# Mutating a minibinder against the ribosomal silencing factor RsfS

Target, RsfS: MSNCQENIPSMNLEPSPSASNSHDLKIKTANKDVQACLKVVHEALTDVKAKDILELDVSTISNVADAIVIASGTSTRHVKALADNVADEARKAGFRPIGVEGERDAEWILIDLGFVVVHVMLPTARKFYDLESLWRAPESVA

Starting binder: SEEEEIKKTAKIILKPFKEALKLLIIADKVVSNSDLPEDVKKELLKIIADQLKIKIDEMQSIIDANPKYKKYFGIFKYLFEKQERVVEEAIESR

Predicted starting complex, target first:
Amino acid sequence: MSNCQENIPSMNLEPSPSASNSHDLKIKTANKDVQACLKVVHEALTDVKAKDILELDVSTISNVADAIVIASGTSTRHVKALADNVADEARKAGFRPIGVEGERDAEWILIDLGFVVVHVMLPTARKFYDLESLWRAPESVA
Amino acid sequence: SEEEEIKKTAKIILKPFKEALKLLIIADKVVSNSDLPEDVKKELLKIIADQLKIKIDEMQSIIDANPKYKKYFGIFKYLFEKQERVVEEAIESR
Repeated sequence: MSNCQENIPSMNLEPSPSASNSHDLKIKTANKDVQACLKVVHEALTDVKAKDILELDVSTISNVADAIVIASGTSTRHVKALADNVADEARKAGFRPIGVEGERDAEWILIDLGFVVVHVMLPTARKFYDLESLWRAPESVA
Repeated sequence: SEEEEIKKTAKIILKPFKEALKLLIIADKVVSNSDLPEDVKKELLKIIADQLKIKIDEMQSIIDANPKYKKYFGIFKYLFEKQERVVEEAIESR
């Protein structure tokens, strides 16, 4: 059996100028997906009675996510239930979590959905760590 | 008590991580700023990366001595590594 190793050169011997620069290629084709994911997350949080849901659009100031969602649970058991429901509902909607941290103690659980990162926290943890000030503009909506 | 001492030490660990997160946010703003010369962006990002490495090494040393702090470290380490990858790609693509 002769194996023509797939070393068939798909070579670009000369770098050709890109038909579009990398700036144009950053057009986010997942904008509809981001909004759909945010809806799923918000409903999952609301269904389990999350407190103080805050949604931060960071797409123009962050290259790691398009949105950050922060919500509070009233106890570690409630934080866990919120995080579980977010992960379950996101998975059902096709937004498989790519990272989950903090489940053991449930004072603060992070669920990374890619374009959306969700933080579910006790109010004391939320105030102490003050994650919101990292991305929040000085002026909020009037 | 042992629990109070653990909480005090956890706060010490978290301060450099909160500072590191602020540096990563600044790095994102530097990357996105079209008005900065590319050489200036590259230098600022290298300085930020060096400072982040120092703070992560400090916290790693504390965690190695006190495994009970791993819960606080995991979330911040996840966020740090996610943003660091983007910063490194931005330096590389520029």

All structures and changes in binding described here come from computation, not measurement.

## A90S

Binder residue A90, in helix 3, has no steady contact with the target. With A90S included, the binder is predicted to outbind the starting design, and this variant becomes the working design.

S90 makes no steady contact either, but the binder shifts. Its K18 now meets target F128 and its L21 reaches target Y129 and L131, while its D28 loses a hydrogen bond to target N63. Any benefit is presumably indirect.

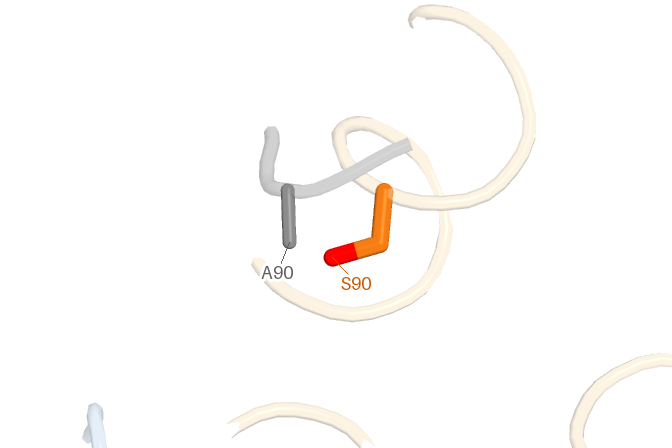
A90S, with no target residue near enough to draw; close-ups show the old side chain in gray, the new in orange and target residues in blue. These views use one predicted model apiece and draw its polar contacts as dashes; the text goes by what most predictions agree on, which may be fewer bonds.

## N33D, D50E and K71Y

Binder N33 (helix 1) and D50 (helix 2) have no steady target contacts. K71 (helix 3) lies against target D105 and forms a salt bridge with target E107. The predicted change in binding is an increase, so all three mutations carry forward.

Y71 gives up the salt bridge and rests on target R104, while D33 and E50 remain uninvolved. The pose moves again, and no single mutation can take the credit.

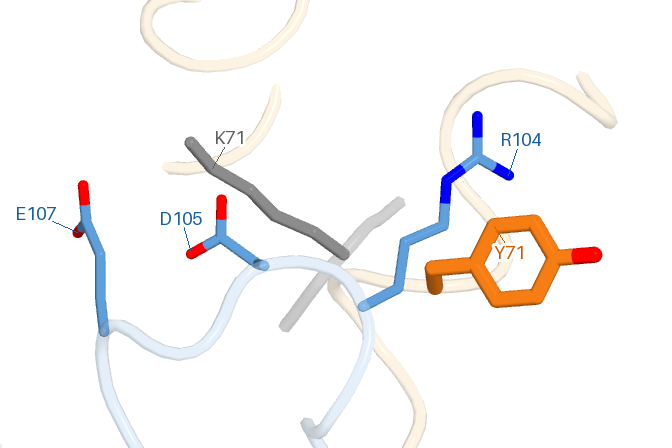
K71Y with target R104, D105 and E107.

## K18R, L21S and K82I

In binder helix 1, K18 touches target F128 and Y129 and hydrogen-bonds to the F128 backbone, and L21 touches target L134. In helix 3, K82 contacts target V64 and pairs with target D112. There is reason to expect that these mutations make binding much weaker, and they are dropped.

The binder can no longer be placed confidently on the target. Losing both a hydrophobic contact and a charge pair could be responsible, but the effects cannot be separated.

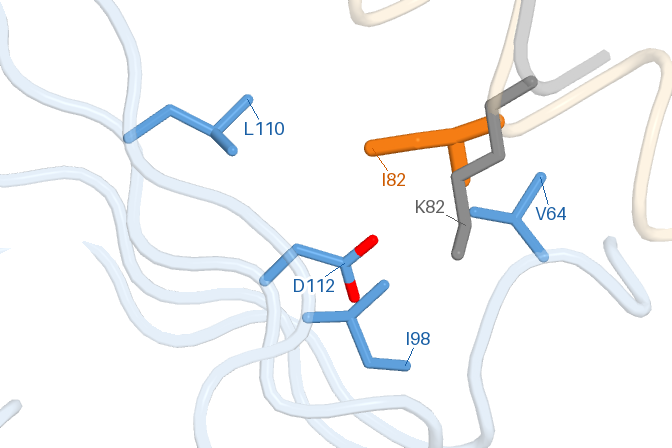
K82I with target V64, I98, L110 and D112.

## K18E, G74L and Y78M

Binder K18 sits at target F128 and Y129, and G74 (helix 3) only grazes target E101. Binder Y78 lies across target G99, E101, L110 and D112, hydrogen-bonding to D112. The prediction is that these mutations render the binder far less potent than the working design, which stays unchanged.

No reliable pose emerges. A reversed charge, added bulk and a missing aromatic ring with its hydroxyl are all plausible causes.

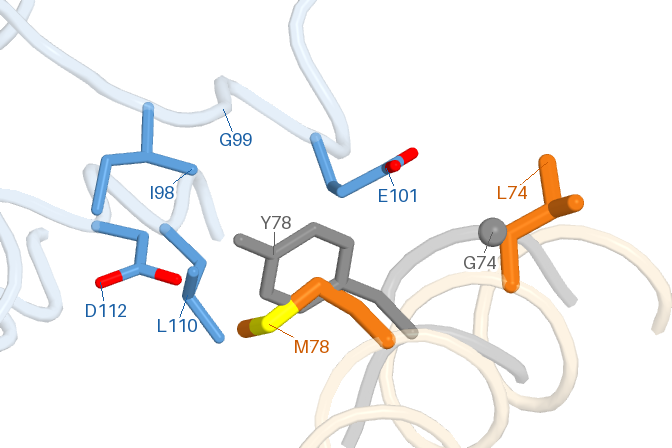
Y78M and G74L with target I98, G99, E101, L110 and D112.

## Y69F

Binder Y69, in helix 3, makes no steady target contact. Modelled binding by the Y69F variant trails far behind the working design, and the variant is set aside.

F69 also stays off the target. Binder K18 loses its hold on target F128 and Y129, while binder L14 picks up Y129. The contacts do not explain why removing this hydroxyl matters so much.

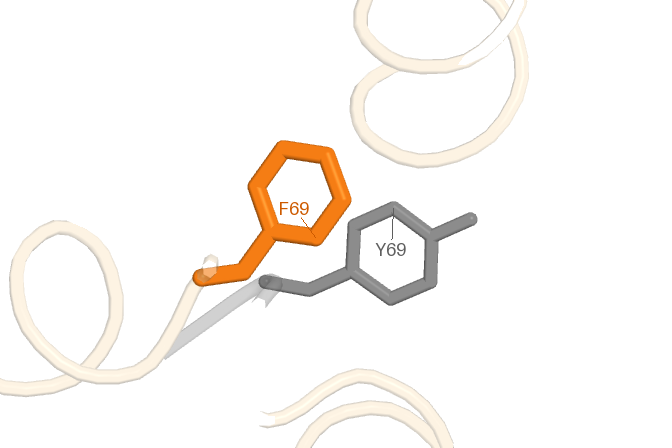
Y69F, with the old binder laid onto the new pose and no target residue near enough to draw.

## V31T and V86G

Binder V31 (helix 1) touches target N63, and V86 (helix 3) touches both N63 and V64. With these mutations, the binder is expected to underperform the working design, so neither is kept.

T31 preserves its contact, but G86 only brushes N63, and the pose shifts. Glycine removes packing surface and tends to destabilize helices, making it the likelier cause, though it is not tested alone.

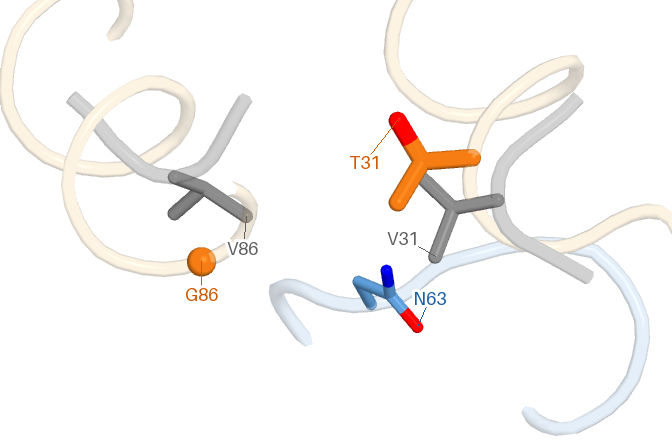
V86G and V31T near target N63, with the old binder laid onto the new pose.

## I25L

Binder I25, in helix 1, nestles against target L134 and W135. The computed effect of I25L is a large decrease in binding, and isoleucine stays.

L25 only skims target I61 and L134, and the binder shifts. Leucine is similarly hydrophobic but branches one carbon farther from the backbone, so shape probably matters at this patch.

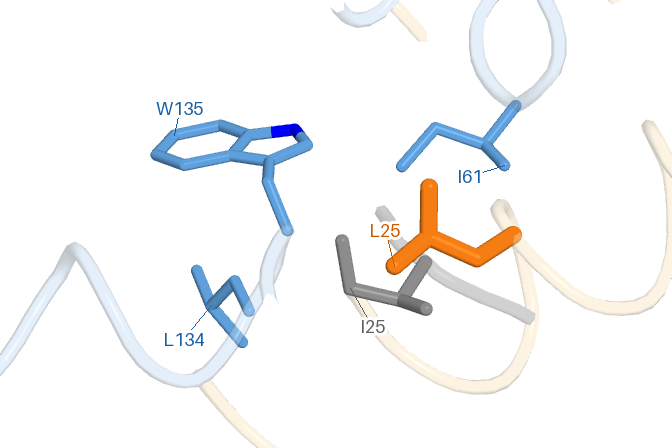
I25L with target I61, L134 and W135.

## E88M

Binder E88, in helix 3, has no steady target contact. We can expect E88M to make binding much weaker, and it is discarded.

M88 gains no steady contact. Elsewhere, binder L14 and K22 reach target Y129 and L134, respectively, and binder V31 leaves target N63. These small changes do not account for so large a loss.

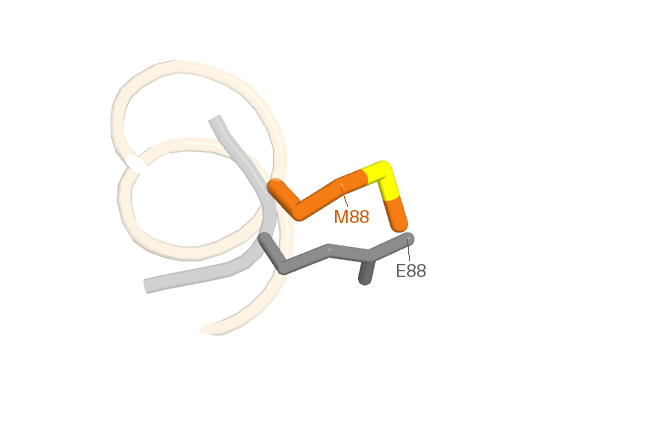
E88M, with no target residue near enough to draw.

## K55H and Y69F

Neither binder K55 (helix 2) nor Y69 (helix 3) steadily touches the target. Together, the mutations are predicted to make the binder more potent, and this variant becomes the working design.

Both new residues remain off the interface, but the pose shifts. Binder K18 leaves target F128 and now hydrogen-bonds to target S133 and the backbones of Y129 and D130, which may underlie the gain. Since Y69F alone scores so poorly in the predictions, K55H makes the difference here, although its effect without Y69F is unknown.

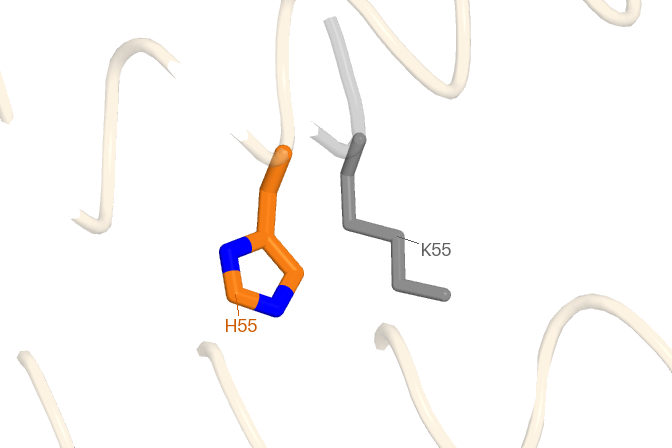
K55H, with no target residue near enough to draw.

## Y71K

Binder Y71 now rests against target D105, and this mutation restores the original lysine. Predicted binding by the Y71K variant surpasses that of the working design, so it carries forward.

K71 keeps the D105 contact and recovers the salt bridge to target E107. A positive charge seems to suit this acidic loop. The earlier gain that included K71Y may therefore have come from its companion mutations, though the pose has changed since.

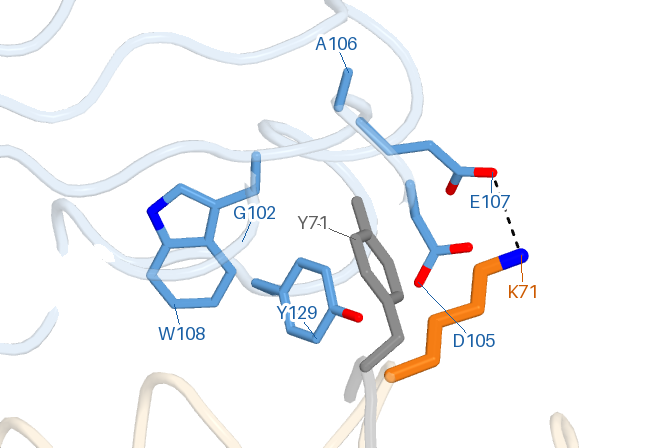
Y71K with nearby target residues, including D105, E107 and W108.

## I25T, F76Q and R85H

Binder I25 now touches target S62 and W135. In helix 3, F76 lies against target W108 and Y129, and R85 grazes target D112. With all three mutations, the binder is expected to fall short of the working design, and none is retained.

T25, branched like isoleucine, keeps both contacts, whereas Q76 and H85 have no steady ones. Losing the phenyl ring from an aromatic cluster is a likely cost, though not an isolated one. New salt bridges from binder K7 to target E107 and binder K71 to target D105 apparently fail to compensate.

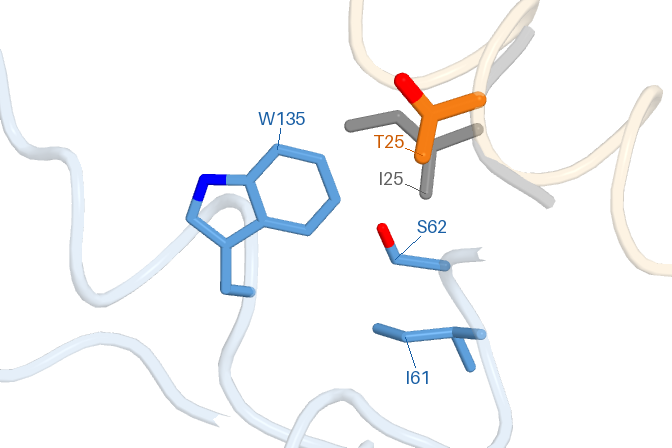
I25T with target I61, S62 and W135.

## K82S

Binder K82 runs along target V64 and V117, forms a salt bridge with D112 and hydrogen-bonds to the G114 backbone. The predicted change for K82S is a steep drop in binding, so lysine remains.

S82 hardly reaches target V64 or D112. Lysine probably fits because it offers both a long hydrocarbon stem for the valines and a charged tip for the aspartate. Serine offers neither, and the isoleucine tried earlier also lacks the charge.

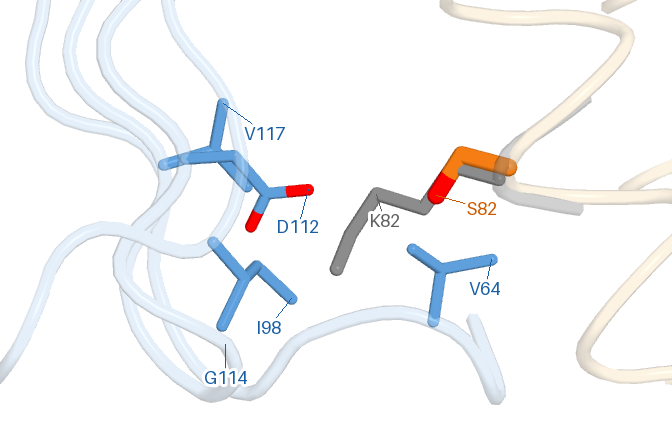
K82S with target V64, I98, D112, G114 and V117.

## Y78F

Binder Y78 covers target G99, E101, L110 and D112 and hydrogen-bonds to D112. There are grounds to expect that Y78F weakens binding greatly, and it is not adopted.

F78 still touches target E101, L110 and D112 but loses G99 and the hydrogen bond. Only the hydroxyl is removed, so its bond to D112 is probably central. The methionine tried earlier lacks that group too.

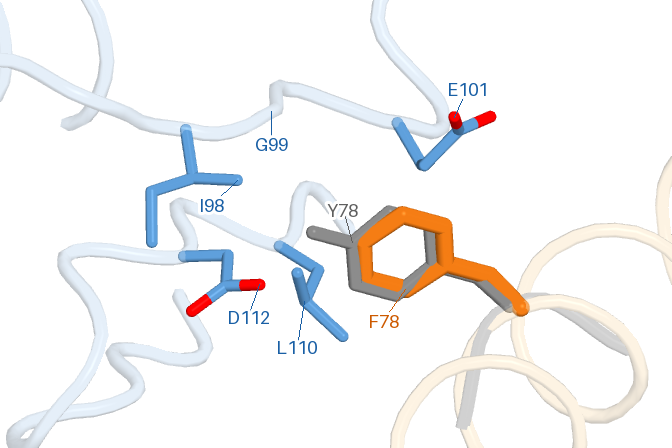
Y78F with target I98, G99, E101, L110 and D112.

## K7L, K18H and K71E

Binder K7 (helix 1) touches target F128. Binder K18 hydrogen-bonds to target Y129, D130 and S133, pairs with the D130 charge and touches L134, while binder K71 contacts target D105 and pairs with E107. In the model, these mutations leave the binder far less potent, and the working design stands.

L7 only grazes target Y129, H18 retains just L134, and E71 touches target R104 and D105 without a salt bridge. Losing two charge pairs and several hydrogen bonds probably explains much of the drop.

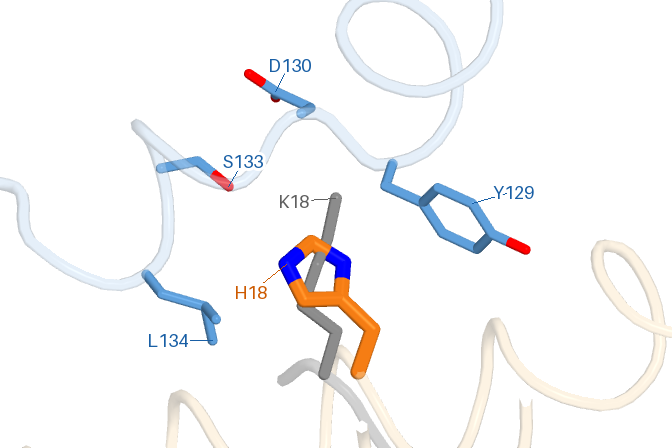
K18H with target Y129, D130, S133 and L134.

## K18Q and V86K

Binder K18 holds its polar network around target D130, and binder V86 sits on target N63 and V64. Computed binding by this variant trails that of the working design, so both mutations are dropped.

K86 keeps both contacts, but Q18 retains only the hydrogen bond to the target Y129 backbone. Neutral glutamine cannot form the salt bridge, which points to position 18, although V86K may contribute.

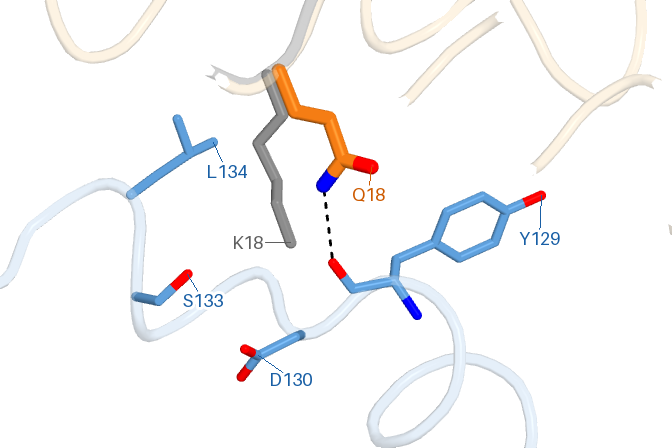
K18Q with target Y129, D130, S133 and L134.

## K22Q

Binder K22, in helix 1, hydrogen-bonds to the backbones of target S133 and R136 and touches L134. With K22Q, the binder is predicted to track the working design closely, and lysine is left in place.

Q22 reproduces all those contacts. This position seems to need a long hydrogen-bond donor, with the charge optional.

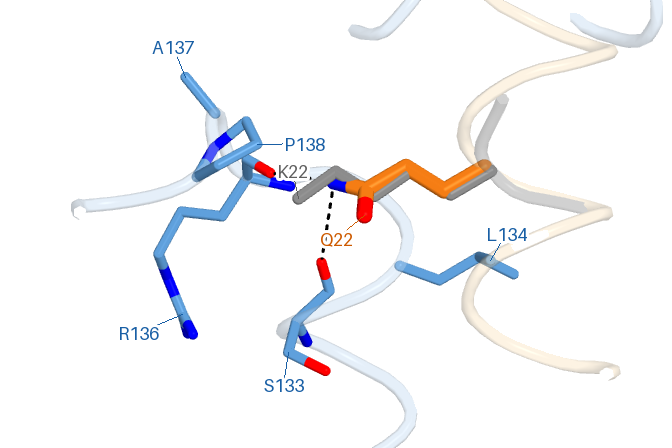
K22Q with nearby target residues, including S133, L134 and R136.

## L14N

Binder L14, in helix 1, leans on target Y129. The modelled result of L14N is a large decrease in binding, and it is rejected.

N14 touches target F128 and Y129, but the pose shifts. Binder K7 and K11 lose F128, and binder K18 loses its bond to the Y129 backbone. A polar amide probably suits this aromatic surface poorly, even though it stays in contact.

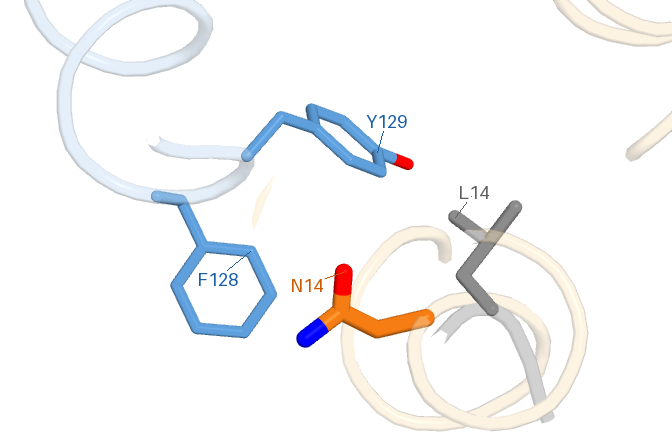
L14N with target F128 and Y129.

## K29T, I75L and V86W

Binder K29 (helix 1) lies along target T60, I61 and S62 and hydrogen-bonds to the S59 backbone. Binder I75 (helix 3) touches target E101, W108 and L110, and binder V86 touches target N63 and V64. These mutations are expected to make binding much weaker, and none carries forward.

T29 loses all steady contact and W86 loses V64, while L75 keeps its partners and adds target G102. Threonine may be too short and tryptophan too bulky, but neither is tested alone.

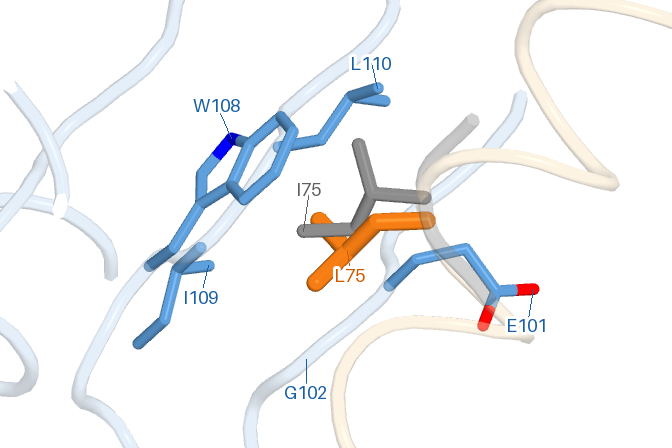
I75L with target E101, G102, W108, I109 and L110.

## K7S

Binder K7 rests against target F128. K7S is predicted to leave the binder about as potent as the working design, which is kept as it is.

S7 makes only glancing contact with F128, suggesting that this interaction contributes little.

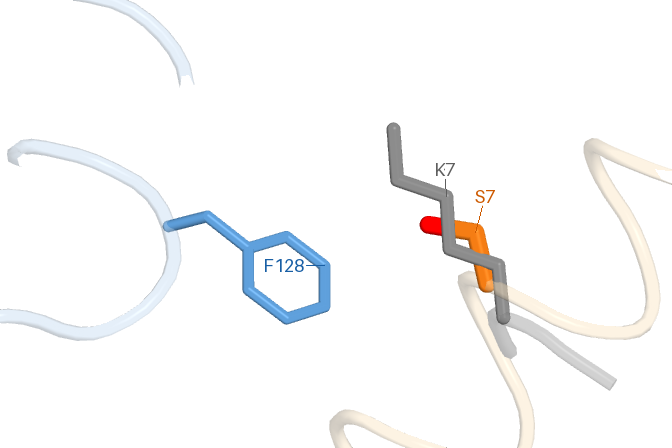
K7S with target F128.

## The final design

The best design overall carries N33D, D50E, K55H, Y69F and A90S, with position 71 back to lysine. It is predicted to bind far better than the starting design, with a confidently modelled interface. None of the five mutated residues makes a steady target contact when introduced, so they probably act indirectly.

Final binder: SEEEEIKKTAKIILKPFKEALKLLIIADKVVSDSDLPEDVKKELLKIIAEQLKIHIDEMQSIIDANPKFKKYFGIFKYLFEKQERVVEESIESR

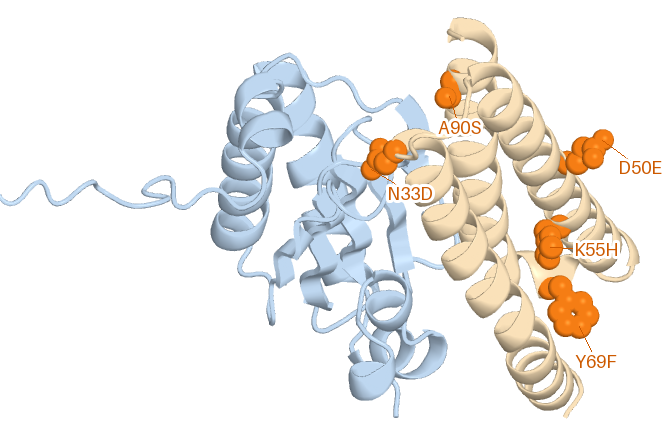
The final complex, with the target in pale blue, the binder in pale orange and side chains that differ from the start as orange spheres.

## What RsfS wants from a binder

On binder helix 3, the predictions favor a tyrosine at 78 and a lysine at 82, both engaging target D112, and a lysine at 71 for target E107. Hydrophobic I75, F76 and L79 cover the target surface around W108 and L110, and V86 covers V64, although none is tested alone.

On binder helix 1, they favor leucine at 14 against target Y129 and isoleucine at 25 against target W135. Lysines at 18 and 29 also look useful, reaching target D130 and the S59–S62 loop, but that evidence comes from combined mutations. Position 22 accepts glutamine, and position 7 accepts serine.

The predictions argue against removing the hydroxyl at 78, shortening and neutralizing 82, making 14 polar or swapping I25 for leucine. They also counsel care away from the interface, where E88M is costly and the outcome with Y69F depends on the residue at 55.